Recognition of a Floricoccus Nudix domain protein by a helical minibinder

The target was a Nudix hydrolase domain-containing protein from Floricoccus. Its binding site lay across strands and adjoining loops, where aromatic and charged side chains were interspersed.

Target sequence: MTNDLTILTDDGKVNVRTAAWIEHDGKLLVCKFFDGVISLPGGRIKFGETSQEAVKREVYEEIGEKPKSAKFMAVIENLFNLKVPYHEYLFVYKVEIDYKSEYQPNEENNQTLFWIDMNEIDSLQPKELLKLKGLSDNKLPLHLVNID

Starting binder, 68 residues: SADEEYVRQARELLARYSEDILRKFEAAAPSSRDEVEDFLMDLYDRGTEDESLFARRLYAELQRRARQ

Folding the sequences together gives this model.
Amino acid sequence: MTNDLTILTDDGKVNVRTAAWIEHDGKLLVCKFFDGVISLPGGRIKFGETSQEAVKREVYEEIGEKPKSAKFMAVIENLFNLKVPYHEYLFVYKVEIDYKSEYQPNEENNQTLFWIDMNEIDSLQPKELLKLKGLSDNKLPLHLVNID
Amino acid sequence: SADEEYVRQARELLARYSEDILRKFEAAAPSSRDEVEDFLMDLYDRGTEDESLFARRLYAELQRRARQ
């Protein structure tokens, strides 16, 4: 039994996820896929935890570091189809951790983490995340919408 | 058939990404587009975070190929 917040309805599924936006010295910490797409570390929010608690847990699990801070940056409504319609809320947090060139996850996973120059993140998914690039804190948080 | 081609393309893309996911796919033995889509939805809902993101990307690519 999972504690994940995925709700099946007659019209499709409702999901909640979190993602960590981690910057250091003009670079962003990302995961890479086989087709050149990159994504933020993160995961599903569990029943009974807030999105902030979820992002801290995911950073600890996937990166191996305890966050020094996590500040709400954005919520993205992500409407897509995967056999059925999904209505997904992605809660993005600006997370601070100690900088390291390599991280040791606390759980085994297939993710490859790396620091990428902020000028090279065009393949970041979902693409609405690119709207967060270079924004000062007084412009946050944002409400963003992706419809496939 | 269109189902056989959909299954073949899914297998091809899985083989390039992950032996572990390919093993799960072959154990499920999907034989139609509908069954492949069930597999991907289950992987999205119950897989690790990287498996979930992969499932969504594979679905999108297969839909794109099916439109050709």

At the outset, the binder's third helix lay against target Lys13 and the stretch from Phe80 to Glu88. Its fourth helix met target Arg17, the region from Phe33 to Val37 and the loop around Leu82, while its first helix reached target Phe34. All structures and binding outcomes described here were computed, not measured. Every mutation was made in the binder, and each trial was built on and compared with the best design so far.

1. Grafting Met41Val and Asp45Gln onto the starting design loosened its predicted grip on the target. In the third helix, Met41 had lain against target Lys83, Val84 and Tyr86, whereas the shorter valine reached only Leu82 and Lys83. Gln45 kept the hydrogen bond to target Tyr86 and added one to Asn15, but lost the aspartate's salt bridge to Lys13. Lost reach or lost charge could have been responsible, and neither mutation was kept.

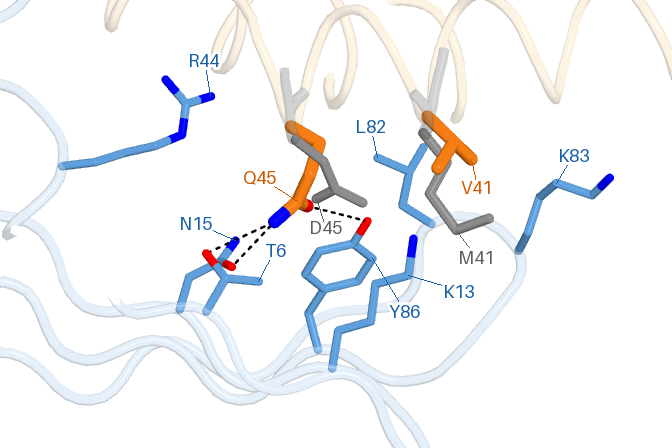
Asp45Gln and Met41Val, with old side chains gray, new ones orange, and target residues including Lys13, Asn15, Lys83 and Tyr86 blue. These views use one predicted model apiece and draw its polar contacts as dashes; a bond that most other predictions lack is treated as absent in the text.

2. Consider Phe54Leu, Ala55Phe and Arg56His, which together greatly worsened predicted binding. In the fourth helix, Phe54 had rested on target Phe34, Ala55 had grazed Leu82, and Arg56 had combined packing on Phe80 with a hydrogen bond to Asn78 and a salt bridge to Asp148. The variant could not be placed reliably on the target, so its contacts offered no way to apportion the loss. It was discarded.

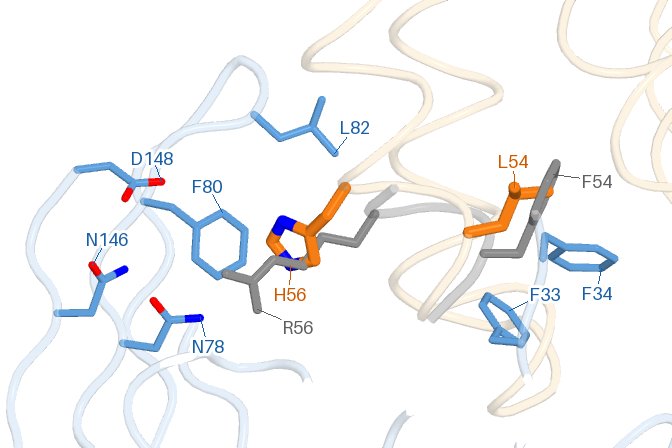
Arg56His and Phe54Leu, shown with target Phe34, Asn78, Phe80 and Asp148.

3. Calculations indicated that Ser52Ala with Leu58Met favored complex formation. Ser52 had formed a hydrogen bond to target Arg44, while alanine only brushed Arg17 and Arg44. Binder position 58 made no persistent contact before or after. The contacts did not explain the gain, although alanine's preference for helices may have steadied the fourth helix, where both mutations sat. Both were carried forward.

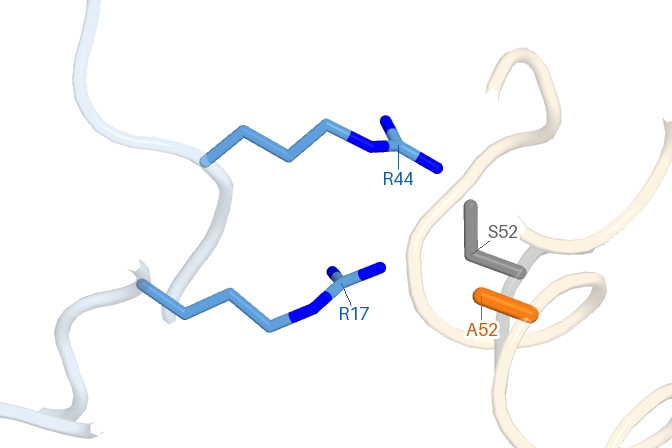
Ser52Ala beside target Arg17 and Arg44.

4. A single fourth-helix mutation, Asp50Phe, greatly strengthened modelled binding. The aspartate had scarcely reached target Lys32, Phe33 and Gln111, but the phenyl ring settled against Cys31, Phe33, Asn110 and Gln111. A broad nonpolar ring probably covered this patch better than a small carboxylate, which is costly to remove from water. Elsewhere, binder Arg57 and Glu61 gained packing on target Asp35 and Phe34, respectively, while contacts with target Asn78 and Asn81 lapsed. The mutation was retained.

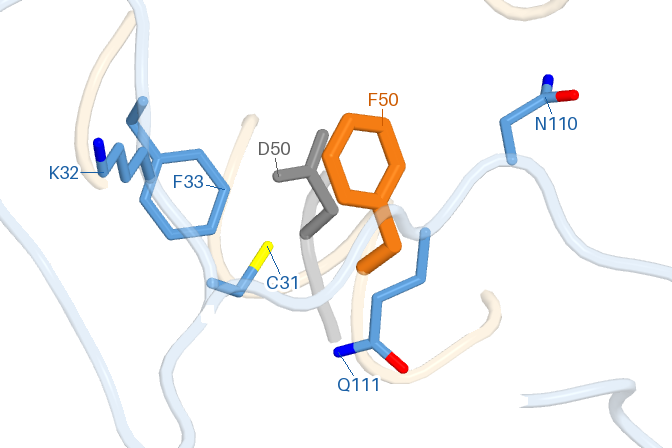
Asp50Phe among target Cys31, Phe33, Asn110 and Gln111.

5. The variant bearing Met41Glu, Phe50Glu and Ala52Ser was expected to bind far more weakly than the best design so far. Glu41 formed a salt bridge to target Lys13 and a hydrogen bond to the Val84 backbone, and Ser52 recovered its bond to target Arg44. Glu50, however, touched only target Phe33. The new polar bonds apparently could not offset the lost packing, though no mutation was tested alone. All were dropped.

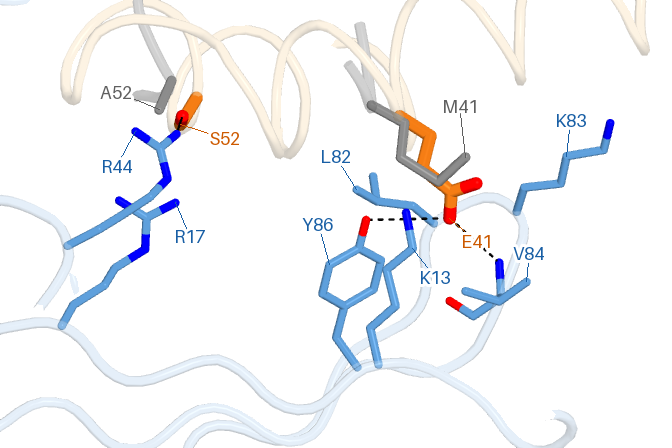
Met41Glu and Ala52Ser with target Lys13, Arg44, Val84 and Tyr86.

6. Grafting Leu40Met, Arg57Gly and Glu61Ala onto the best design so far sharply loosened its computed grip. Binder position 40 remained at the fringe of target Leu82. In the fourth helix, Arg57 had stretched across target Phe33, Phe34, Asp35 and Val37, pairing its charge with Asp35 and hydrogen-bonding to Gln125. Glycine kept only a glancing contact with Phe34, and Ala61 lost the glutamate's packing on that same ring. Stripping this face probably mattered, and glycine may also have destabilized the helix. The mutations were set aside.

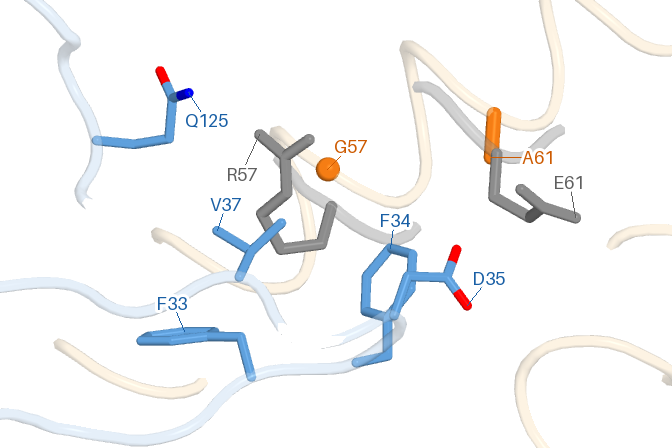
Arg57Gly and Glu61Ala with target Phe33, Phe34, Asp35, Val37 and Gln125.

7. Consider Arg57Tyr, which on its own worsened predicted binding. Tyrosine lay against target Phe34, Val37 and Gln125, but gave up the Phe33 contact, the Asp35 salt bridge and the Gln125 hydrogen bond. Gains elsewhere, including a hydrogen bond from binder Tyr17 to target Asp35, did not compensate. The site seemed to prefer a long side chain ending in a positive charge, and arginine stayed.

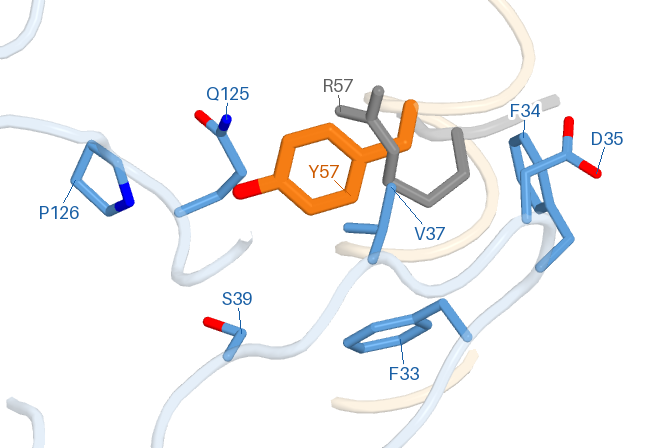
Arg57Tyr near target Phe34, Asp35, Val37 and Gln125.

8. Calculations indicated that Glu37Lys strongly disfavored complex formation. Either side chain at this third-helix position touched target Lys83, but with lysine the binder shifted on the target. Despite some new contacts, binder Asp38 lost its packing on Lys83, and binder Met41 left target Val84. A positive charge facing Lys83 plausibly disrupted the acidic cluster of binder Asp34, Glu37 and Asp38. Glutamate was retained.

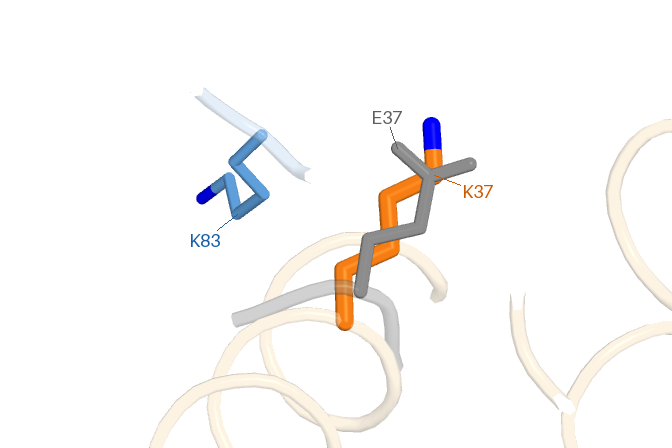
Glu37Lys opposite target Lys83.

9. A triple mutation, Ala15Arg, Glu49Asp and Leu53Gln, strengthened modelled binding. Position 15 in the first helix had no lasting target contact in either form, and position 53 in the fourth stayed on target Phe33. Asp49 preserved the salt bridge to target Arg17 and the packing on Gly42 and Gly43, and added a hydrogen bond to the Gly42 backbone, although it lay near the like charge of Glu62. That bond may have helped, as may new contacts from binder Met41 and Asp45 to target Lys13 and Arg44, respectively. No mutation could be credited alone, and all were carried forward.

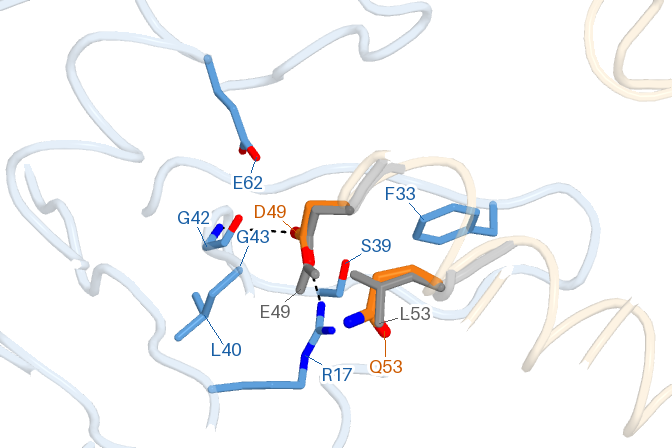
Glu49Asp and Leu53Gln with target Arg17, Phe33, Gly42, Gly43 and Glu62.

10. The Leu13Phe, Asp20Leu and Phe50Leu variant was predicted to bind much more weakly than the best design so far. In the first helix, Phe13 lost the leucine's hold on target Phe34. In the second, Leu20 could not reproduce the aspartate's hydrogen bond to target Asn110. Leu50 touched target Phe33, Phe34 and Gln111 but no longer Cys31 or Asn110. Any of these losses could have contributed, and the variant was abandoned.

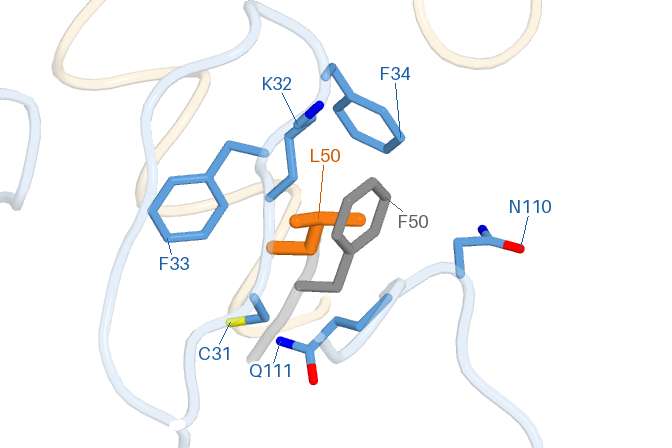
Phe50Leu with target Cys31, Phe33, Phe34, Asn110 and Gln111.

11. Grafting Gln53Met and Arg57His onto the best design so far loosened its predicted grip. Met53 rested on target Phe33, as glutamine had. His57 kept much of the arginine's packing but neither the salt bridge to target Asp35 nor the hydrogen bond to Gln125, and binder Glu61 now lay close to the similarly charged Asp35. The resemblance to Arg57Tyr made position 57 the likelier cause. Neither mutation was kept.

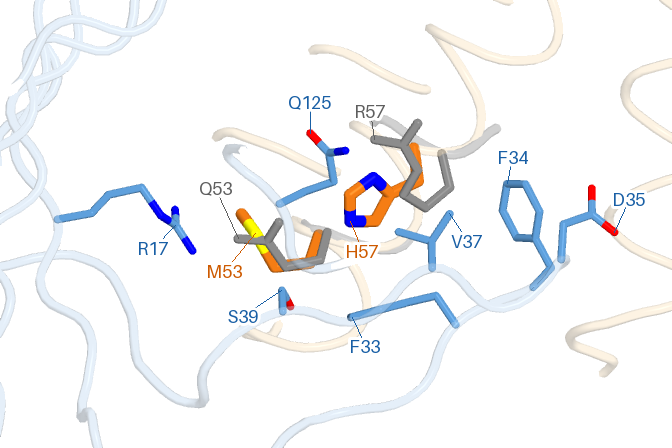
Arg57His and Gln53Met with target Phe33, Phe34, Asp35 and Gln125.

12. Consider Glu37Asp, which left computed binding about the same. The shorter acid still lay against target Lys83. Taken with Glu37Lys, this suggested that charge mattered more than length here. The best design so far kept its glutamate.

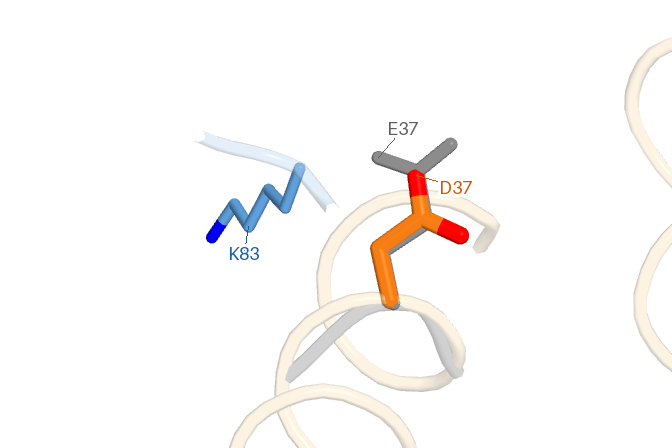
Glu37Asp opposite target Lys83.

13. Calculations indicated that Ala55Ile strongly disfavored complex formation. Alanine had only skimmed target Leu82, and isoleucine made no stable target contact, so direct contacts explained little. The interface rearranged elsewhere: binder Thr48 gained a hydrogen bond to target Gln111, but binder Asp49 lost its bond to target Gly42, and binder Phe50 left target Asn110. A bulkier, branched side chain may have altered how the fourth helix was seated. Alanine remained.

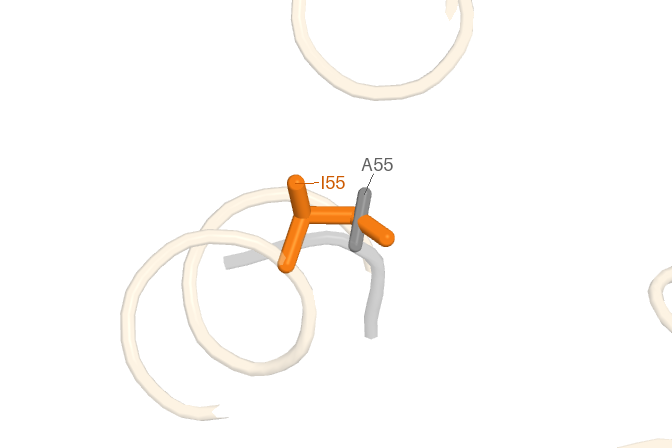
Ala55Ile, with no target residue near enough to be drawn.

14. A combination of nonpolar mutations, Met41Leu, Phe50Met and Phe54Trp, greatly weakened modelled binding. Leu41 met target Leu82 and Tyr86 but relinquished Lys13, Lys83 and Val84. Met50 kept the ring's partners except target Asn110, and Trp54 lay on target Phe33 and Phe34 as phenylalanine had. Nonpolar character alone seemed insufficient without the matching shape, though the individual effects were unresolved. None was adopted.

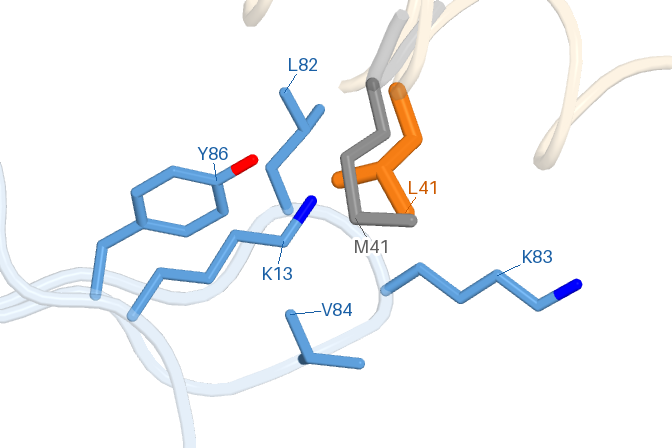
Met41Leu with target Lys13, Leu82, Lys83, Val84 and Tyr86.

15. The Phe50Leu and Phe54Trp variant was expected to show far weaker binding than the best design so far. Leu50 retained target Phe33, Asn110 and Gln111 but fell short of Cys31, while Trp54 kept the same aromatic partners. Hydrogen bonds from binder Asp45 and Asp49 to target Arg44 and Gly42, respectively, also disappeared. Too little bulk at position 50, too much at 54, or both might have disturbed the fit. Both phenylalanines stayed.

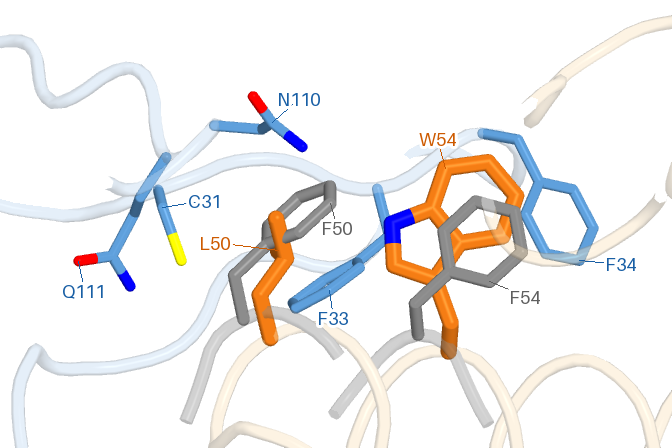
Phe50Leu and Phe54Trp with target Cys31, Phe33, Phe34, Asn110 and Gln111.

16. Grafting Gln53His, Arg57Glu and Tyr59His onto the best design so far greatly loosened its predicted grip. His53 touched target Ser39 as well as Phe33. Glu57 kept some packing but lost the bonds to target Asp35 and Gln125, and its charge was probably unwelcome near Asp35. In the same helix, His59 stayed on target Leu82 and bonded to the Asn81 backbone, giving up the tyrosine's packing and backbone hydrogen bond at Lys83. The effects could not be separated, and the variant was dropped.

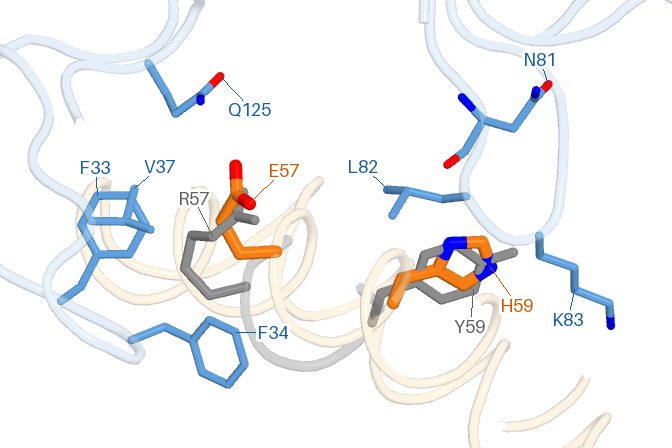
Arg57Glu and Tyr59His with target Phe33, Phe34, Val37, Asn81, Leu82 and Lys83.

The best design overall came from trial 9 and carried Ala15Arg, Glu49Asp, Asp50Phe, Ser52Ala, Leu53Gln and Leu58Met. It was predicted to bind far better than the starting design, through a confidently modelled interface.

Final binder: SADEEYVRQARELLRRYSEDILRKFEAAAPSSRDEVEDFLMDLYDRGTDFEAQFARRMYAELQRRARQ

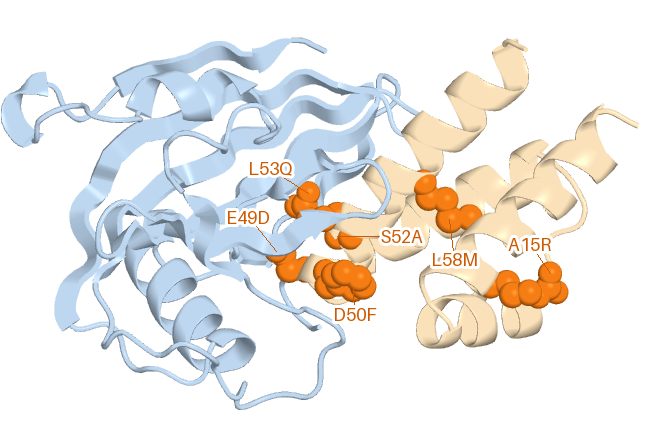
The final complex, with the target pale blue, the binder pale orange and side chains that differ from the start as orange spheres.

The predictions favored a binder that covered target Phe33 and Phe34 and matched the charges across the site. On the fourth helix, the clearest preferences were phenylalanine at position 50, spanning target Cys31, Phe33, Asn110 and Gln111, and arginine at 57, combining packing with a salt bridge to target Asp35. Position 55 was best left as a small alanine. On the third helix, either acid served at position 37, facing target Lys83 alongside binder Asp34 and Asp38.

Binder Met41, Asp45, Asp49, Phe54, Arg56 and Tyr59 also carried the modelled interface, but were changed only in combinations, so their individual requirements were less certain. Binder Tyr44, lying among target Arg17, Phe80, Leu82 and Tyr86, was never varied. The predictions argued against a positive charge at binder position 37, added bulk at 55, an acidic or aliphatic substitute for the ring at 50, and replacements at 57 that surrendered the salt bridge.